# A minibinder on the helical face of KhpA

The starting design, a 73-residue minibinder, lay against a helical face of the RNA-binding protein KhpA from the Patescibacteria group.

Target sequence: MKQVLSYILENILDEGTDFKVEEEEQDGNLAFKIYAPKEQVGKIIGKSGRTINSMKNILKIKAVKENKRVDVQVFEKEA

Starting design: QEEYLTEEEYEENKKEFLESGENPPMAAIVAFAALALADYLRNGSDKIIKEIEKRMSKKSRKKFRKLFKLLLQ

Folding the sequences together gives this model.
Amino acid sequence: MKQVLSYILENILDEGTDFKVEEEEQDGNLAFKIYAPKEQVGKIIGKSGRTINSMKNILKIKAVKENKRVDVQVFEKEA
Amino acid sequence: QEEYLTEEEYEENKKEFLESGENPPMAAIVAFAALALADYLRNGSDKIIKEIEKRMSKKSRKKFRKLFKLLLQ
Repeated sequence: MKQVLSYILENILDEGTDFKVEEEEQDGNLAFKIYAPKEQVGKIIGKSGRTINSMKNILKIKAVKENKRVDVQVFEKEA
Repeated sequence: QEEYLTEEEYEENKKEFLESGENPPMAAIVAFAALALADYLRNGSDKIIKEIEKRMSKKSRKKFRKLFKLLLQ
């Protein structure tokens, strides 16, 4: 699942953007935290949250196959 | 049924993708990949996959195929 997010982000964000994806798992619950520069966060979220929701949906479908729960949050990367 | 997408979200994503032409933005590719994955996992069908690929440029198809390959790992 982390590879899926990283691939999507590489194609959404400007080339060379320094972003980070952290994965945490607790009792079959997967939490992904995306850190990106302040100026790039809007691209991850998209208009009306369409982009982040699409990423959440595709991960939820994959998570059902693996019998896991998934959540995705986006944070500003500290300068 | 509704754990993936509502029917309204499905139709909006489909319309947006169809209007994007041969080089849809990555967000549209991801939205339609979710539909294709759901159909593939539930029905064993590659119908939506083929429909999506048919409309894309060679460059966009490579992005979609890589995304879908990662999803099936």

All structures and effects on binding were computed, not measured. Residues below belong to the binder unless labelled as the target's.

Helices 2 and 4 supplied most contacts. Met26 nestled among target Tyr7, Ile8, Asn11 and Ile12, while Val30, Leu67, Leu70 and Leu71 covered a largely nonpolar surface including target Val4, Tyr7, Ile8 and Ile58. Tyr4 and Leu37 met target Ile61, and Glu16 formed a salt bridge with target Arg50. Each candidate was made from the best design so far, called the working design.

## The contact faces of helices 2 and 4

The predicted affinity class for p.Glu16Val + p.Ser20Ala + p.Ala27Thr + p.Leu37Phe was essentially unaltered. Phe37 kept the contact with target Ile61 and reached target Lys62, but Val16 gave up the salt bridge, and two backbone hydrogen bonds disappeared elsewhere. Gains and losses may have cancelled, and the starting design was retained.

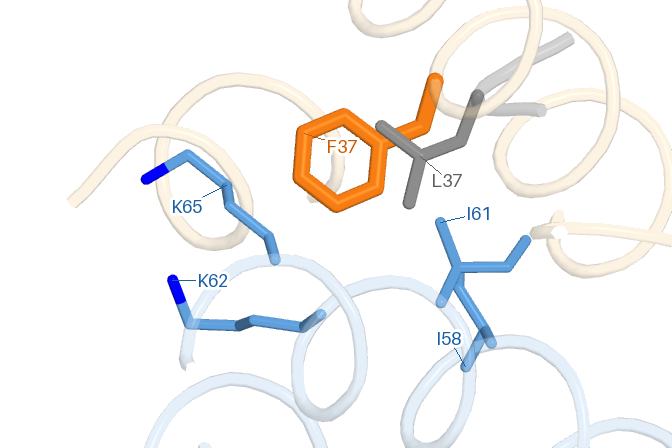
The p.Leu37Phe site, with the old side chain gray, the new one orange, and target Ile58, Ile61, Lys62 and Lys65 blue. The close-ups each come from a single predicted structure, whose polar contacts are dashed; the text follows the consensus of the predictions, so the two can differ.

The modelled complex bearing p.Lys63Phe + p.Lys66Met + p.Leu71Tyr + p.Leu72Gln was likely far looser than that of the working design. No reliable pose emerged. Leu71 had rested against target Val4 and Ile58, where a bulkier, hydroxyl-bearing ring may fit poorly, although both replaced lysines had also contacted target Tyr7.

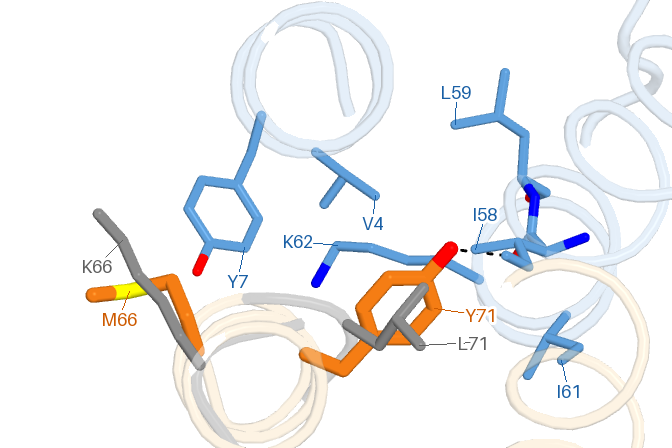
p.Leu71Tyr + p.Lys66Met with target Val4, Tyr7, Ile58 and Lys62.

Against the working design, p.Ala31Arg + p.Ala33Pro + p.Leu67Met + p.Leu70Tyr was predicted to leave a far poorer binder. Its placement was uncertain. Proline, lacking a backbone amide hydrogen, may have disrupted helix 2, and two leucines that had covered target Tyr7 changed as well.

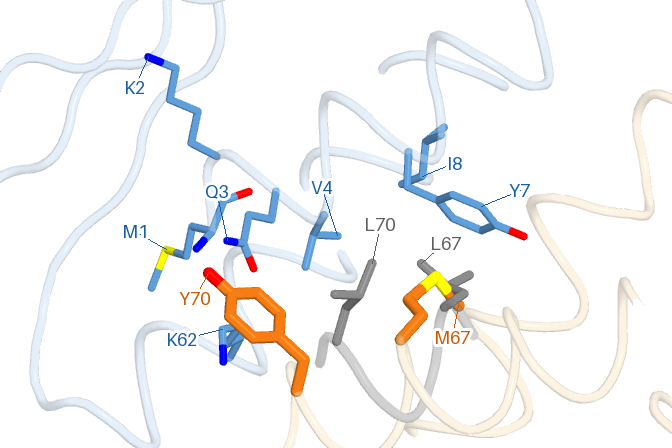
p.Leu70Tyr + p.Leu67Met laid onto the earlier design's pose, with target Gln3, Val4, Tyr7 and Ile8.

For the binder carrying p.Met26Ala + p.Leu37Asn + p.Lys66Glu, computed association was strongly disfavored relative to the working design. No dependable arrangement was found. Alanine would hardly fill methionine's niche, and polar asparagine seemed a poor partner for target Ile61.

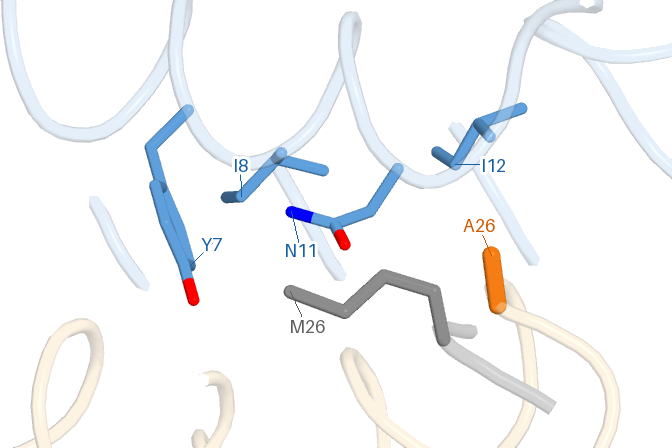
p.Met26Ala with target Tyr7, Ile8, Asn11 and Ile12.

According to the prediction, the p.Glu16Leu + p.Leu41Met + p.Lys66Phe + p.Gln73Asn candidate bound about as well as the working design, which stayed in place. Met41 and Phe66 preserved the contacts with target Lys65 and Tyr7, respectively. The salt bridge and Gln73's backbone hydrogen bond were lost, suggesting that neither was essential here.

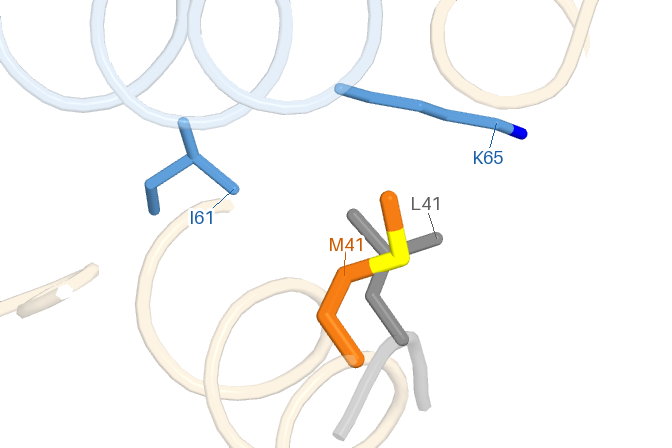
p.Leu41Met with target Ile61 and Lys65.

## Around target Ser54, Ile58 and Ile61

When p.Met26His + p.Ala34Met + p.Ala38Leu + p.Lys66Met was examined, predicted binding was greatly diminished. The binder could not be placed with confidence. Ala34 had faced target Ile58 and Ala38 had grazed target Ile61, so larger side chains may have crowded the helices apart. Histidine also made position 26 more polar.

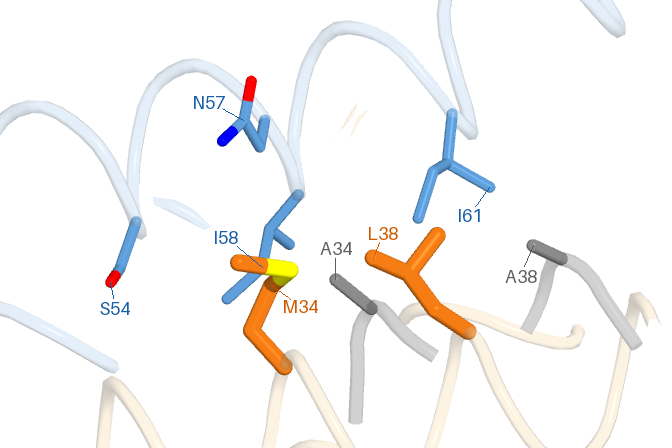
p.Ala34Met + p.Ala38Leu with target Ser54, Asn57, Ile58 and Ile61.

The computed affinity class for p.Glu12Ala + p.Ala34Ser + p.Leu37Tyr was improved. Tyr37 spanned target Ile61 and Lys62, whereas leucine had met only the former. Ser34 exchanged packing against target Ile58 for glancing contacts, and position 12 remained outside the interface. A ring lying along lysine's hydrocarbon stem may have helped, though Phe37 had made the same contacts without a net gain. All three substitutions entered the working design.

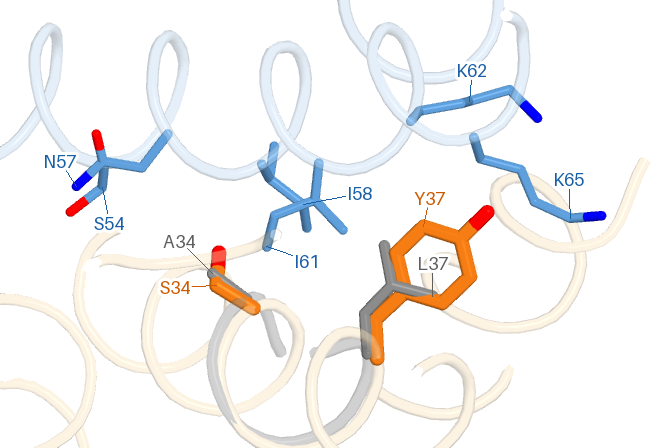
p.Leu37Tyr + p.Ala34Ser with target Ser54, Ile58, Ile61 and Lys62.

The modelled complex bearing p.Glu3Asn + p.Leu41Tyr + p.Leu71Met was likely looser than that of the new working design. Tyr41 and Met71 both gained contact with target Ile61. Met71 also leaned against target Lys62, which Tyr37 left for target Ile58. The newcomers may have competed with Tyr37 for one patch.

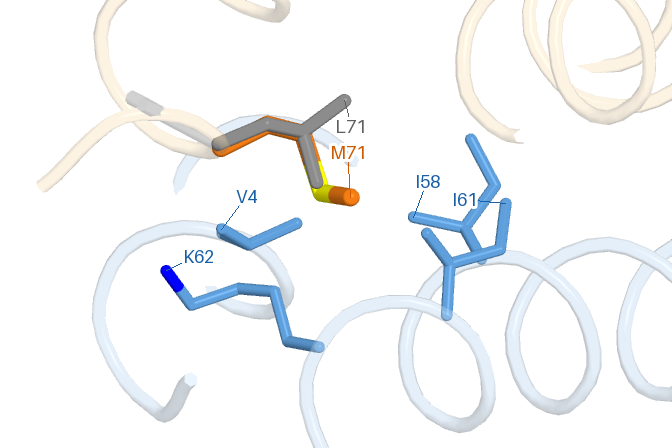
p.Leu71Met with target Val4, Ile58, Ile61 and Lys62.

Against the working design, p.Ser20Ala + p.Ala28Asp + p.Ala31Ile was predicted to leave binding about unchanged, and it was not adopted. Asp28 formed a new salt bridge with target Arg50, and Ile31 pressed against target Ser54, which alanine had only brushed. The contacts did not explain the lack of benefit.

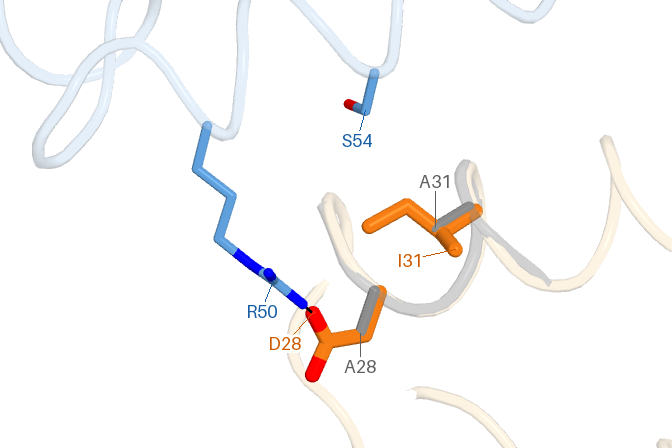
p.Ala31Ile + p.Ala28Asp with target Arg50 and Ser54.

## The nonpolar floor at target Val4 and Ile8

For the binder carrying p.Glu2Leu + p.Glu3Ala + p.Glu16Arg + p.Val30Leu, predicted association was disfavored relative to the working design. Leu30 kept target Ile8 and Ile58 but lost target Ser54, while Met26 left target Tyr7 and Tyr4 left target Ile61. The longer leucine may have disturbed the seating, and Arg16 brought a like charge near target Arg50.

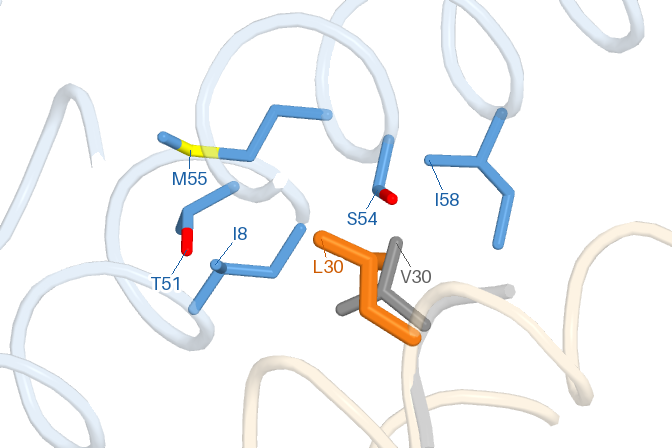
p.Val30Leu with target Ile8, Ser54, Met55 and Ile58.

According to the prediction, the p.Leu5Asp + p.Ala33Ser + p.Lys66Asp + p.Leu67Phe candidate bound far worse than the working design. Phe67 kept leucine's partners, but Asp5 and Tyr4 both lost target Ile61, and Asp66 scarcely reached target Tyr7. Short, charged aspartates probably could not replace the hydrocarbon surfaces of leucine and lysine.

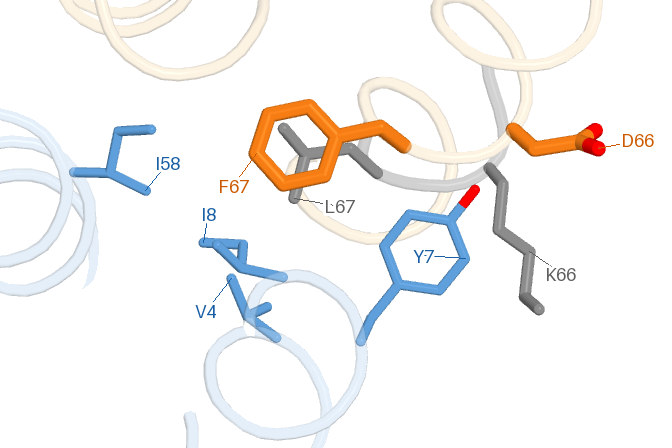
p.Leu67Phe + p.Lys66Asp with target Val4, Tyr7, Ile8 and Ile58.

When p.Ser34Ala + p.Lys63Tyr + p.Leu71Phe was examined, computed binding was sharply diminished. Tyr63 settled against target Tyr7 and Asn11, but Phe71 left target Val4 for target Ile61 and Lys62. Met26 lost target Tyr7 and Ile8, and Val30 lost target Ile58. The rings may have gained peripheral contact at the expense of central packing.

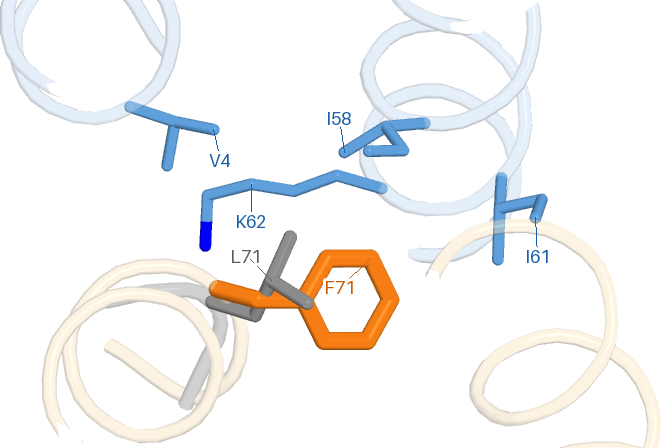
p.Leu71Phe with target Val4, Ile58, Ile61 and Lys62.

## The polar edge at target Arg50 and Thr51

The predicted affinity class for p.Gln1Ser + p.Glu22Pro + p.Ala27Thr + p.Ala31Ile was improved. Ala27 had simply rested on target Thr51, whereas Thr27 hydrogen-bonded to it and lay against target Arg50. Ile31 made only light contact, and Ser1 and Pro22 none that persisted. Elsewhere, Tyr4 gained target Lys65 and Lys63 gained target Asn11. Thr27 and Ile31 had each appeared in a neutral candidate, so the benefit may have depended on the combination. All four substitutions were carried forward.

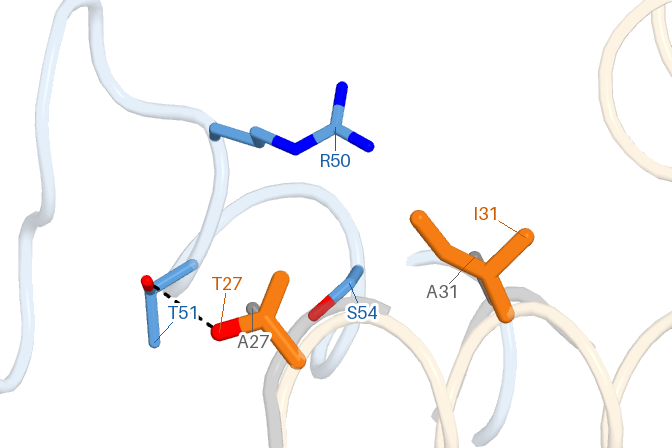
p.Ala27Thr + p.Ala31Ile with target Arg50, Thr51 and Ser54.

The modelled complex bearing p.Glu3Pro + p.Glu16Val + p.Asp39Glu was likely looser than that of the updated working design. Val16 lost the salt bridge to target Arg50, and Pro3 lost a faint contact with target Val64. Losing that bridge had been tolerated earlier, so the cause remained uncertain.

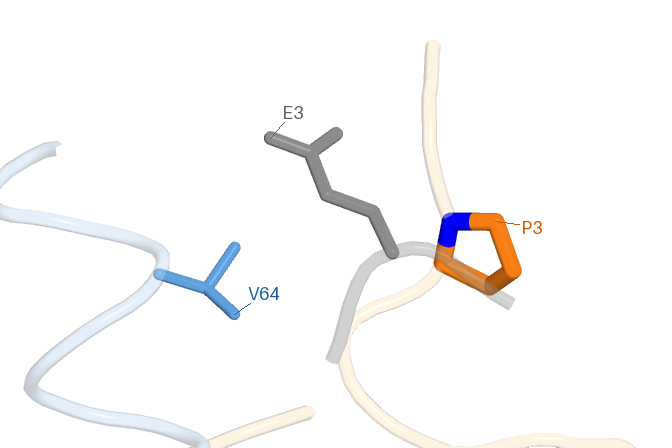
p.Glu3Pro with target Val64.

## The amino-terminal loop and the flanks

Against the working design, p.Tyr4Leu + p.Ser34Ala + p.Lys66Glu was predicted to leave a poorer binder. Tyr4 had stretched across target Ile61, Val64 and Lys65, whereas leucine reached only the valine. Ala34 regained target Ile58 and Glu66 kept target Tyr7, making the missing ring a plausible cause.

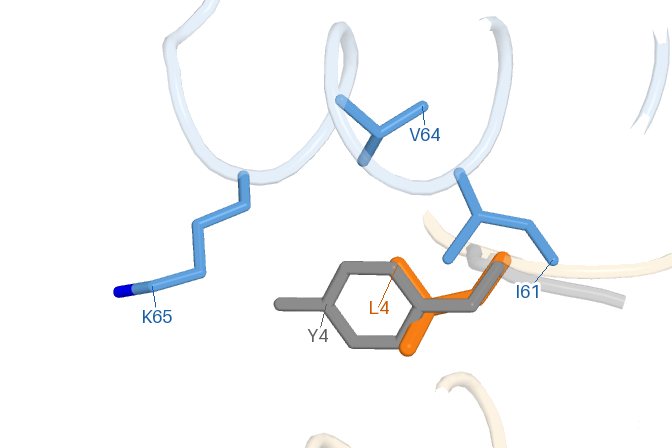
p.Tyr4Leu with target Ile61, Val64 and Lys65.

For the binder carrying p.Leu5Gln + p.Met26Lys + p.Ala33Tyr, computed association was strongly disfavored relative to the working design. Of methionine's partners, Lys26 retained only target Ile12, perhaps because its charge resisted burial. Gln5 lost target Ile61, Thr27 lost its hydrogen bond, and Tyr33 found no lasting partner.

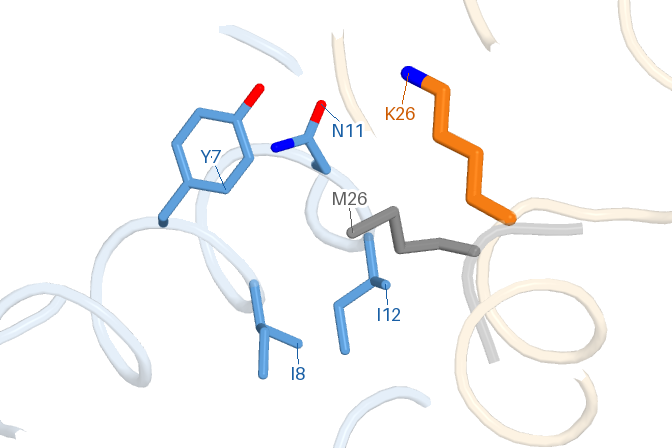
p.Met26Lys with target Tyr7, Ile8, Asn11 and Ile12.

According to the prediction, the p.Tyr37His + p.Ala38Gly + p.Leu41Trp + p.Leu70Phe candidate bound far worse than the working design. His37 only skimmed the target, Trp41 lost target Lys65, and Tyr4 lost its packing. Phe70 left target Gln3 and Tyr7 for target Met1 and Lys62. The flank around target Ile61 seemed to open, and flexible glycine may also have weakened helix 2.

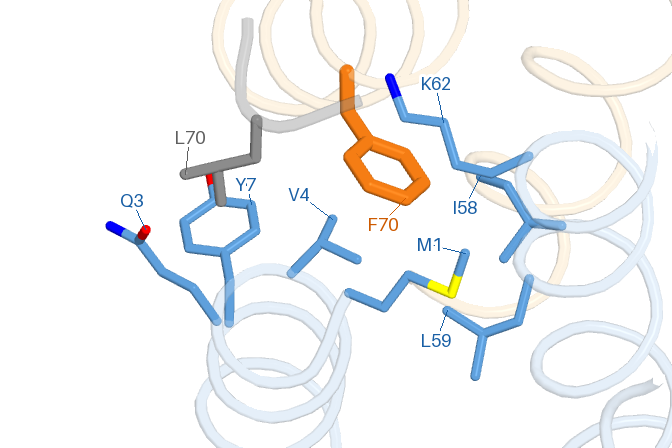
p.Leu70Phe with target Met1, Gln3, Val4, Tyr7 and Lys62.

## The interface as a whole

The best design carried p.Gln1Ser + p.Glu12Ala + p.Glu22Pro + p.Ala27Thr + p.Ala31Ile + p.Ala34Ser + p.Leu37Tyr. It was predicted to bind far better than the start, with a confidently modelled interface.

Final design: SEEYLTEEEYEANKKEFLESGPNPPMTAIVIFASLAYADYLRNGSDKIIKEIEKRMSKKSRKKFRKLFKLLLQ

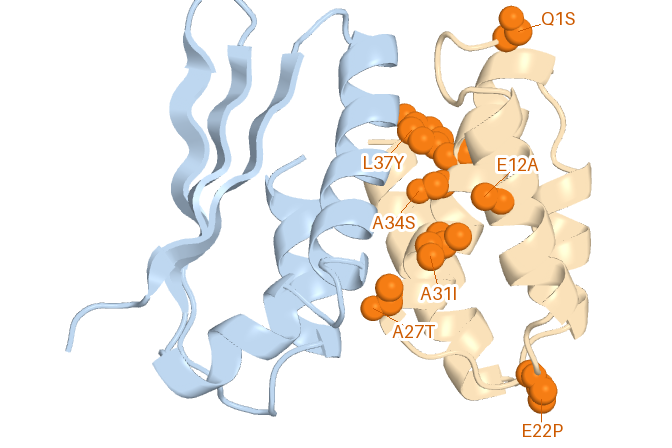
The final complex, with the target pale blue, the binder pale orange, and side chains differing from the start as orange spheres.

Because substitutions always came in groups, preferences at single positions remained inferences. The predictions favored an aliphatic core of Met26, Val30, Leu67, Leu70 and Leu71 over target Val4, Tyr7, Ile8, Ile12 and Ile58. Along target Ile61 to Lys65, they favored broad rings at Tyr4 and Tyr37, supported by Leu5 and Leu41. They also favored a small residue at binder position 34, a hydrogen-bonding Thr27 opposite target Thr51, and a long side chain such as Lys66 beside target Tyr7. Salt bridges to target Arg50 brought no consistent benefit.

The predictions disfavored candidates with small or polar replacements for Met26, polar replacements for Leu5, aromatic rings in place of Leu70 or Leu71, or proline or glycine introduced into helix 2. Added contact at the rim was favored only when the central packing stayed intact.